# Tuning a minibinder against a Clostridioides difficile PEP-utilizing kinase

The target is a PEP-utilizing kinase from Clostridioides difficile, possibly just one domain of it.

Target sequence: MLTGIGTSTGVVTAPACVLNSPADFESFQPGSVLVAVTTTPAWTPLFSSASAIVTDIGGPLSHSSIVAREYGIPAVMATHIATRTIKSGQMITVDGLAGTVTFDE

Starting binder sequence: SVLAELERRFIERFSSILNEYLEKTKNASDKEYERLWKKYNPILNKLEERYHRLAIRELRRQRRRRNQ

Here is the predicted structure of the unmutated complex.
Amino acid sequence: MLTGIGTSTGVVTAPACVLNSPADFESFQPGSVLVAVTTTPAWTPLFSSASAIVTDIGGPLSHSSIVAREYGIPAVMATHIATRTIKSGQMITVDGLAGTVTFDE
Amino acid sequence: SVLAELERRFIERFSSILNEYLEKTKNASDKEYERLWKKYNPILNKLEERYHRLAIRELRRQRRRRNQ
Repeated sequence: MLTGIGTSTGVVTAPACVLNSPADFESFQPGSVLVAVTTTPAWTPLFSSASAIVTDIGGPLSHSSIVAREYGIPAVMATHIATRTIKSGQMITVDGLAGTVTFDE
Repeated sequence: SVLAELERRFIERFSSILNEYLEKTKNASDKEYERLWKKYNPILNKLEERYHRLAIRELRRQRRRRNQ
């Protein structure tokens, strides 16, 4: 289980997609949880297809937190190690109120 | 416009600091990663907070001018 700052409420279970750079955008499957170190406005095209957002770095006013709230999807920020712990394709549950990410195996 | 320039400066500064963090953590030990995260996370968050405040202030200023 990972913990961070819940910045957009909601609970979603979906496959993770860990992206390290905009060059990886082609591999993002719609409906996946977007897992990244952080995001910038260049990442905005992915948010409409993401089911939730999880980041290593961030806070309530991070770009990803703001856009997650606009799109009504759960977000957990500042998990520290999400991109180093979660693997693409892994089923995870994101709880944006509790600020938790749990793993389904 | 003023809003576009604020965003451009924010993106340049944020990306520069983020890239520095990514380079330093690329091959970092767990201990060094922890130290780097504790250093950079607040820096990046404060930068986003500052941009957000400046952008809201400018939007409010533009609305007042249109209403006059």

Every structure and binding verdict here comes from computation, not measurement.

1. Is a binder with A to W at position 28, W to K at position 37 and N to L at position 41 expected to keep, gain or lose binding? Result: Likely to lose a great deal. Originally, binder W37 lies against target A78 and H80 and hydrogen-bonds to the D56 backbone. Binder N41 contacts target I57 and G58, while binder A28 only grazes target R84. The variant cannot be placed reliably on the target, and no single substitution can be blamed.

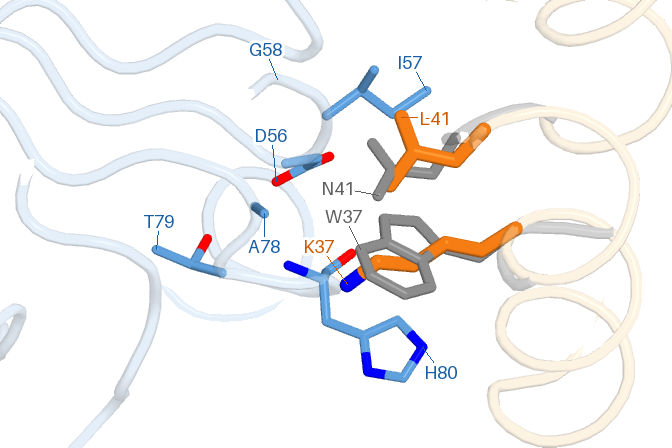
W to K at position 37 and N to L at position 41, overlaid on the earlier pose near target D56, I57 and H80, with old side chains gray, new ones orange and target residues blue. These views use one predicted model apiece and draw its polar contacts as dashes; the discussion ignores those that don't recur across predictions.

2. Is pairing W to S at position 37 with N to L at position 41 a gain or a loss? Result: A large predicted loss. Again no dependable binding arrangement emerges, this time with binder A28 left alone. Serine is too small to cover the surface that tryptophan does, a plausible cause, though the leucine may contribute.

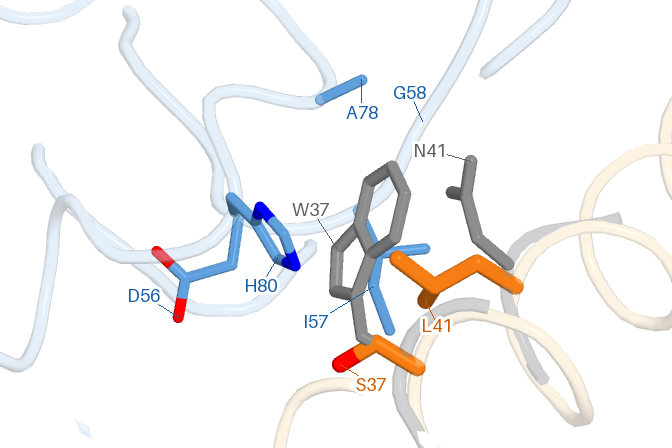
W to S at position 37 and N to L at position 41, overlaid on the earlier pose near target D56, I57 and H80.

3. Does N to A at position 41 weaken or strengthen the binder's grip? Result: Neither, the modelled grip is essentially unchanged. Alanine still touches target I57 but gives up the hydrogen bond to the G58 backbone. That bond seems dispensable, or is offset by new ones, such as that between binder Y33 and target D56. The starting design remains the best so far.

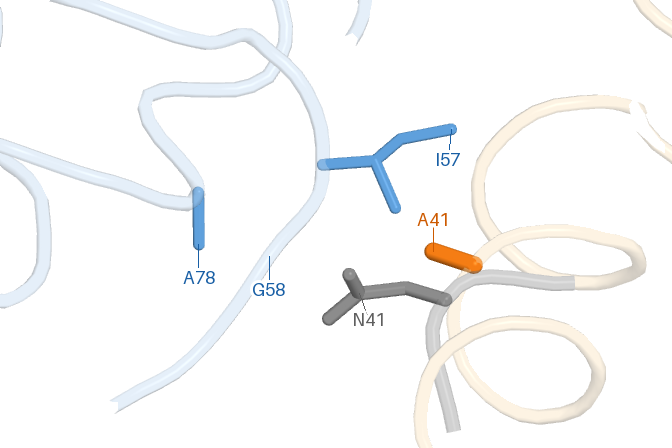
N to A at position 41, beside target I57, G58 and A78.

4. Do F to H at position 14 and E to D at position 34 improve binding? Result: Yes, a predicted improvement. Both keep their partners: binder H14 rests on target T38 and T40, and binder D34 hydrogen-bonds to target H80. Elsewhere, binder E7 and F10 pick up target P41 and binder H52 reaches target I66, although binder E48 loses its hydrogen bond to target S62. A more polar ring may suit the two threonines, but neither substitution is tested alone. Both are carried forward.

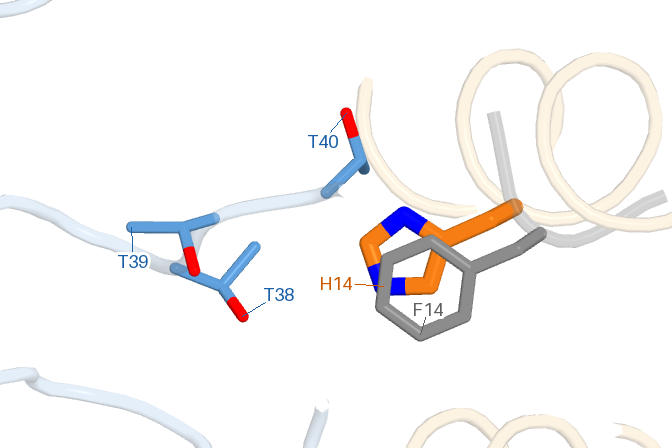
F to H at position 14, beside target T38, T39 and T40.

5. Up, down or flat: where does binding go with Y to W at position 21, E to Y at position 48 and H to W at position 52? Result: Sharply down in the prediction. Beforehand, binder Y21 meets target I57, binder E48 meets target S62 and H63, and binder H52 meets target L61 and I66. Three larger side chains may crowd these sites, but there is no trustworthy structure to confirm it.

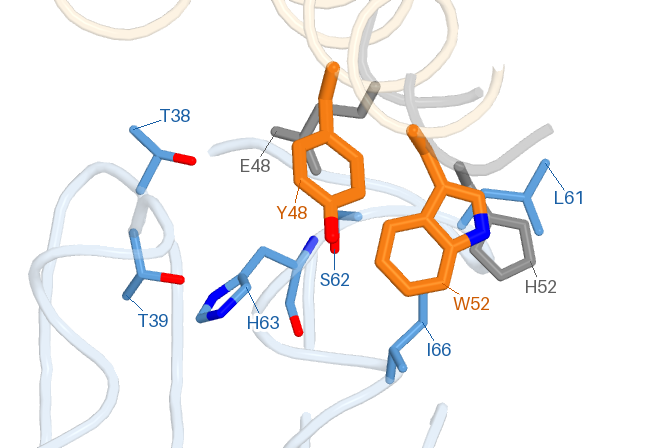
E to Y at position 48 and H to W at position 52, near target L61, S62, H63 and I66.

6. Do D to Y at position 30, N to T at position 41 and L to D at position 44 impair binding? Result: Yes, predicted binding is badly impaired. Binder T41 only brushes target I57, binder Y21 loses it altogether, and both hydrogen bonds to the target G58 backbone disappear. Binder D44 still touches target I57, but a charge is probably a poor replacement for leucine against that hydrophobic side chain. Binder Y30 hardly reaches target H80.

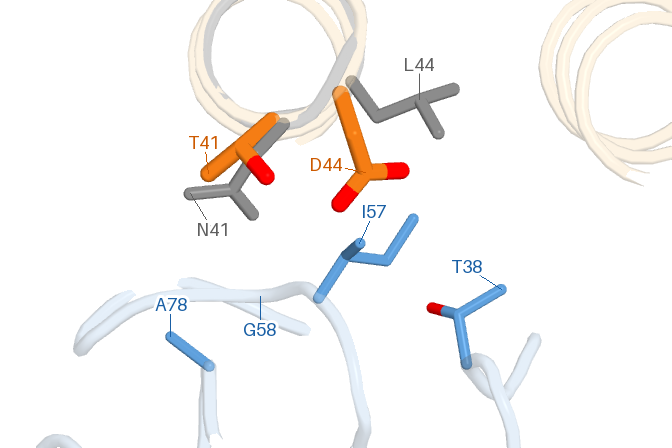
L to D at position 44 and N to T at position 41, near target I57 and G58.

7. Should we expect W to H at position 37, N to I at position 41 and E to R at position 48 to keep, gain or lose binding? Result: Likely to lose heavily. The replaced residues hydrogen-bond to the target backbone at D56, G58 and H63, respectively. Disturbing them together while reversing a charge may be too much, though the variant's position is too uncertain to show its new contacts.

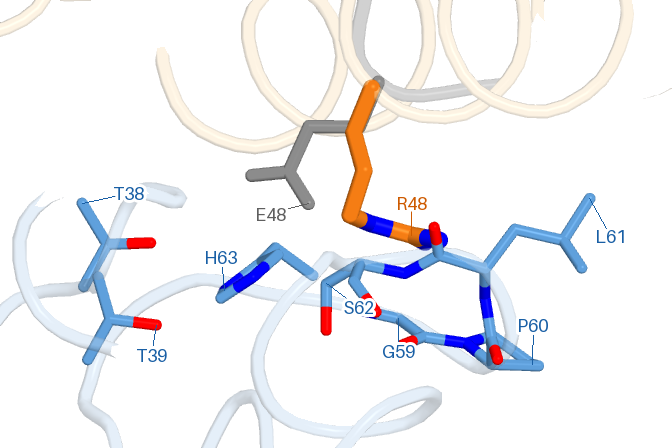
E to R at position 48, overlaid on the earlier pose near target T39, S62 and H63.

8. Is the combination of F to Y at position 10, H to F at position 14 and W to S at position 37 a gain or a loss? Result: A large computed loss. No reliable complex is predicted. Position 14 simply returns to its starting residue, so suspicion falls more on the hydroxyl added near target P41 and on the tryptophan removed from target A78 and H80.

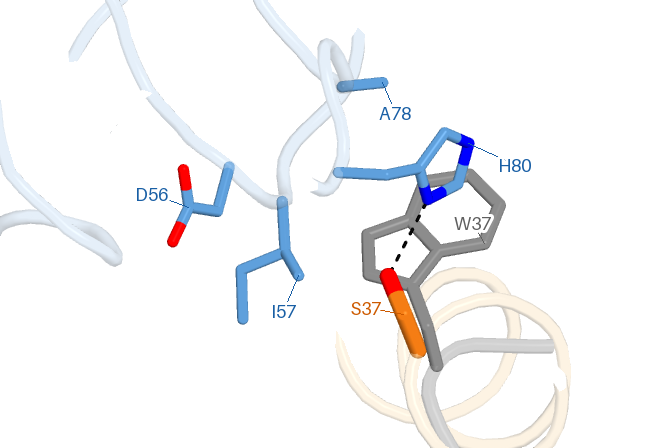
W to S at position 37, near target D56, A78 and H80.

9. Does E to D at position 48 weaken or strengthen the grip? Result: It is predicted to strengthen it. Glutamate touches target S62 and hydrogen-bonds to the H63 backbone, whereas aspartate both touches and hydrogen-bonds to S62. The charge is unchanged, so the shorter side chain probably positions its carboxylate better for the serine. Although binder Y33 loses contact with target I81, this becomes the best design so far.

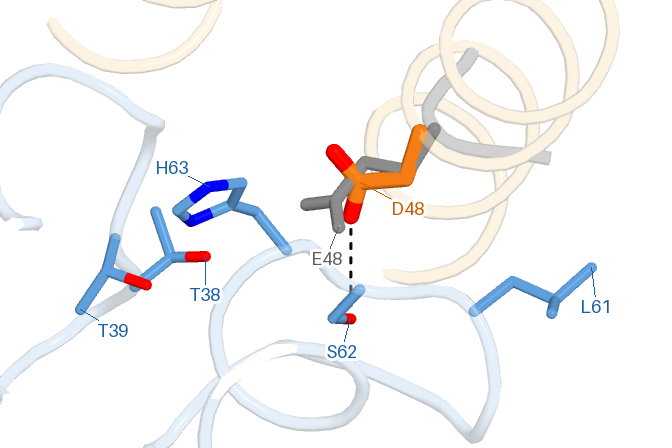
E to D at position 48, near target T39, S62 and H63.

10. Do W to H at position 37 and N to Y at position 41 make an improvement? Result: No, a major predicted regression. Binder Y41 preserves the contacts with target I57 and G58. Binder H37 hydrogen-bonds to target H80 but no longer reaches D56 or A78, and binder Y21 comes off target I57. The smaller ring seems unable to span tryptophan's site, although the bulky tyrosine could also be responsible.

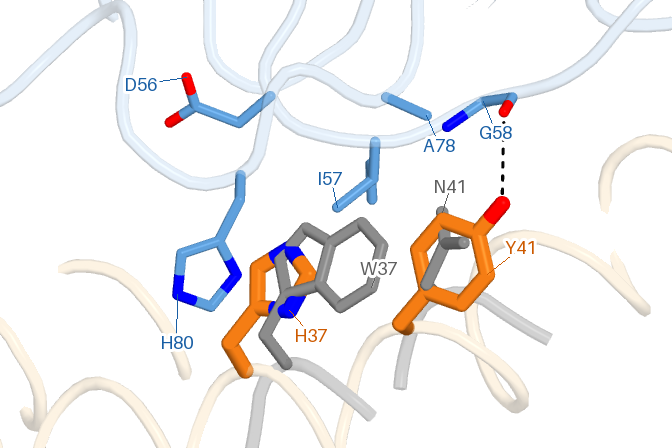
W to H at position 37 and N to Y at position 41, near target D56, I57, G58 and H80.

11. Up, down or flat: how does N to T at position 45 affect binding? Result: Flat, as modelled. Threonine stays against target G58 but lacks asparagine's hydrogen bond to its backbone. As in variant 3, giving up a bond to this glycine appears to cost little. The best design so far is unchanged.

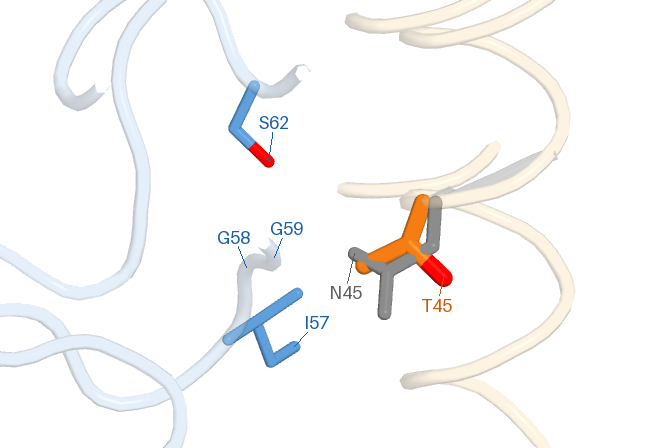
N to T at position 45, near target I57, G58 and G59.

12. Do S to E at position 15, D to E at position 34 and W to S at position 37 impair binding? Result: Yes, severely, according to the prediction. Binder S37 bonds to target H80 but misses D56 and A78, while binder E34 shifts from target H80 to I81. Position 15 has no lasting contact either way. A new salt bridge between binder D30 and target R84 does not make up the difference.

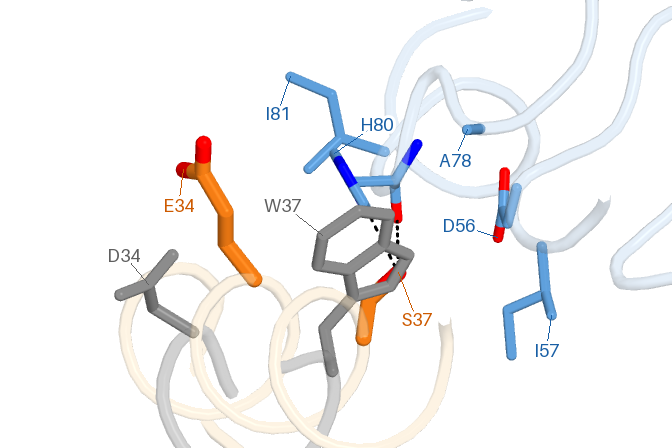
W to S at position 37 and D to E at position 34, near target D56, H80 and I81.

13. Is a variant with E to R at position 23, N to T at position 45 and A to V at position 55 expected to keep, gain or lose binding? Result: Likely to gain. Binder T45 again touches target G58 without a hydrogen bond, and binder Y33 regains target I81. Since the threonine alone is neutral, the other substitutions probably matter, but neither holds a steady contact with the target, so the contacts leave the gain largely unexplained. All three are carried forward.

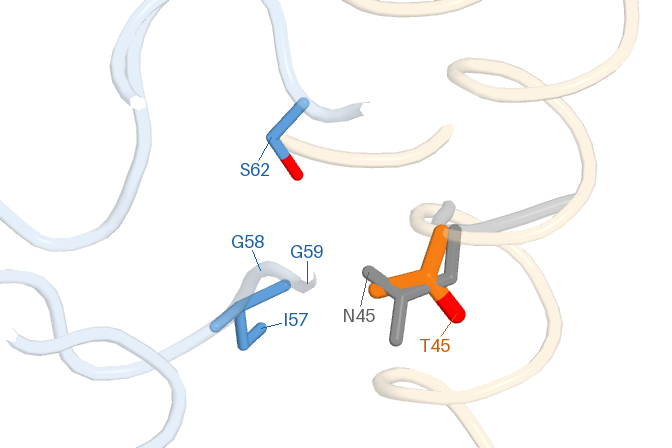
N to T at position 45, beside target G58, G59 and S62.

14. Is D to N at position 48 a gain or a loss? Result: A large predicted loss. Asparagine trades the hydrogen bond to target S62 for bonds to the target backbone at T39 and H63. Binder I11 also leaves target P41, and binder H52 leaves target L61. Because the two side chains are nearly the same size, this single substitution suggests that aspartate's charge or hydrogen-bonding pattern is what counts.

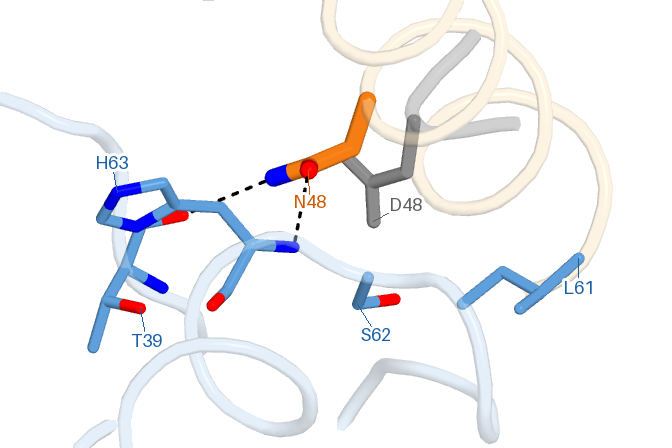
D to N at position 48, near target T39, S62 and H63.

15. Do E to Q at position 7, D to N at position 48 and H to F at position 52 weaken or strengthen the grip? Result: They greatly weaken the modelled grip. Binder Q7 keeps target P41, and binder F52 keeps target L61 and I66. Binder N48 again lacks the hydrogen bond to target S62. Given variant 14, the asparagine could account for the loss by itself, which leaves the other two hard to judge.

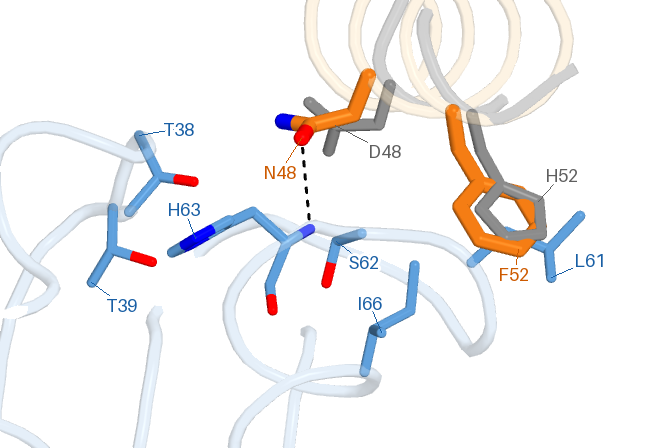
D to N at position 48 and H to F at position 52, near target L61, S62, H63 and I66.

16. Do L to Y at position 44 and Y to H at position 51 improve binding? Result: No, a steep predicted regression. Binder Y44 still meets target I57, but binder H51 fails to hold the tyrosine's contact with target P41. Binder D48 also loses its hydrogen bond to target S62, and binder L22 leaves target V37. Either substitution might be shifting how the helices sit.

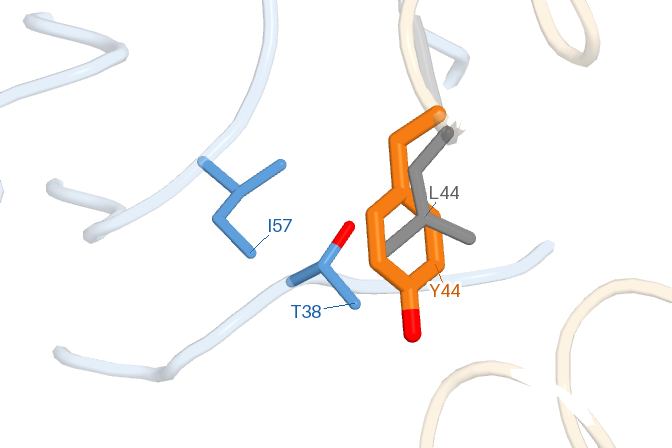
L to Y at position 44, beside target T38 and I57.

17. Up, down or flat: what follows from Y to H at position 21, N to S at position 41 and E to K at position 49? Result: Predicted binding goes down. Binder H21 only skims target V37 and I57, where tyrosine sits snugly. Binder S41 keeps target I57 but drops the G58 bond, and binder K49 stays on target L61. Since variant 3 tolerates losing that bond, thinner hydrophobic packing at position 21 is a reasonable suspect, as is the charge reversal.

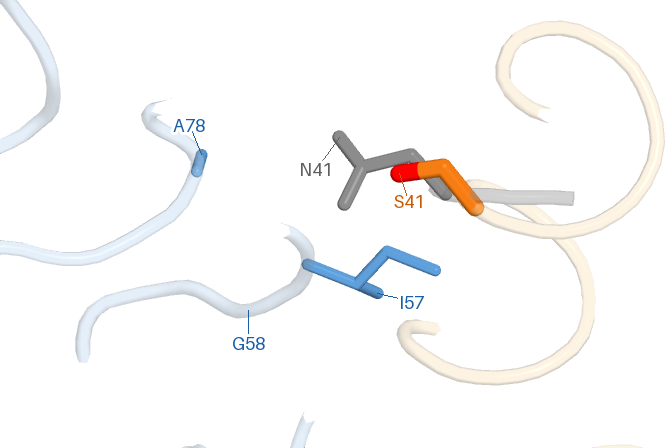
N to S at position 41, beside target I57, G58 and A78.

18. Does F to L at position 10 impair binding? Result: Yes, computed binding is strongly impaired. Phenylalanine lies against target T40 and P41, and leucine holds neither. The loss spreads along the helix: binder E7 and I11 release target P41, and binder H14 releases target T38. Aromatic rings often stack well on proline, so this one may steady the whole patch.

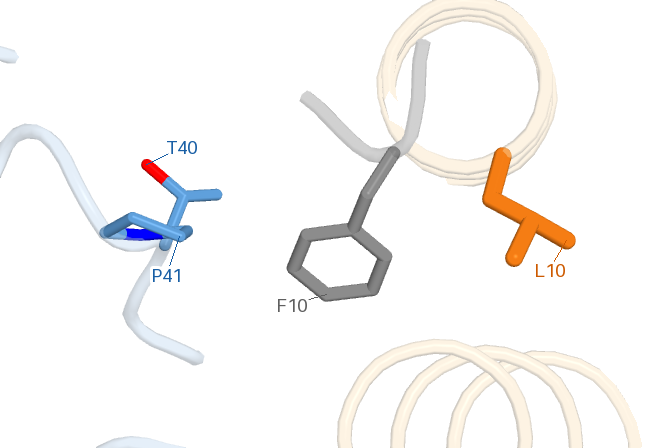
F to L at position 10, beside target T40 and P41.

19. Are Y to L at position 21 and D to Y at position 48 expected to keep, gain or lose binding? Result: Likely to lose by a wide margin. The variant removes both the ring lying on target V37 and I57 and the carboxylate bonded to target S62. Either loss could matter, and the prediction finds no convincing placement in which to separate them.

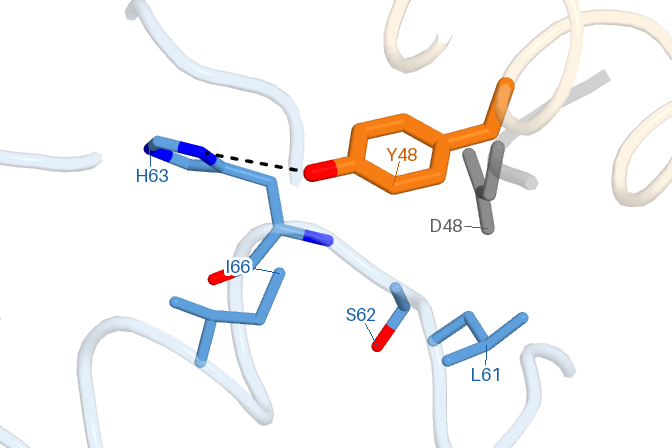
D to Y at position 48, near target L61, S62, H63 and I66.

The best design overall is variant 13, predicted to bind far better than the start. It carries F to H at position 14, E to R at position 23, E to D at positions 34 and 48, N to T at position 45 and A to V at position 55.

Final binder sequence: SVLAELERRFIERHSSILNEYLRKTKNASDKEYDRLWKKYNPILTKLDERYHRLVIRELRRQRRRRNQ

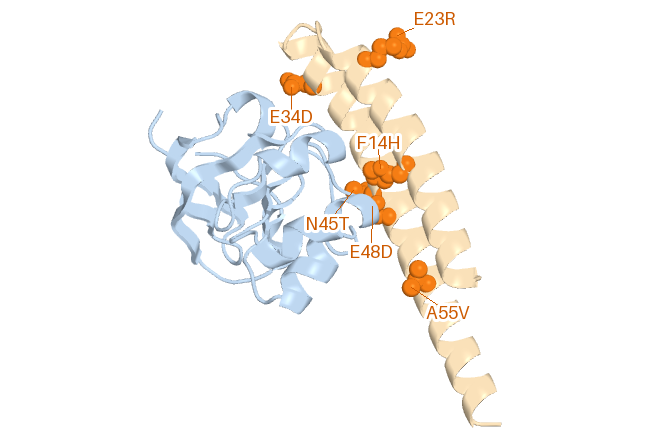
The whole final complex, with the target pale blue, the binder pale orange and side chains that differ from the start as orange spheres.

For this target, the predictions favor two helices that combine aromatic packing with well-placed acidic groups. The clearest evidence comes from single substitutions. Binder position 48 does best with aspartate facing target S62, ahead of the longer glutamate and far ahead of neutral asparagine. Binder position 10 strongly favors phenylalanine over leucine against target T40 and P41.

The predictions also favor tryptophan at binder position 37, spanning target D56, A78 and H80, along with tyrosine at 21 and leucine at 44 against target I57. Every replacement at these positions fares worse, though always in company with other substitutions. Around them, the best design sets binder H14 on target T38 and T40, binder Y33 and D34 on target H80, binder Y51 on target P41, and binder H52 on target L61 and I66.

There is more freedom beside target G58, where alanine at binder position 41 or threonine at 45 is tolerated. What the predictions discourage is shrinking the aromatic anchors, placing a charge against target I57, or exchanging the short acid at position 48 for an amide or a bulky side chain.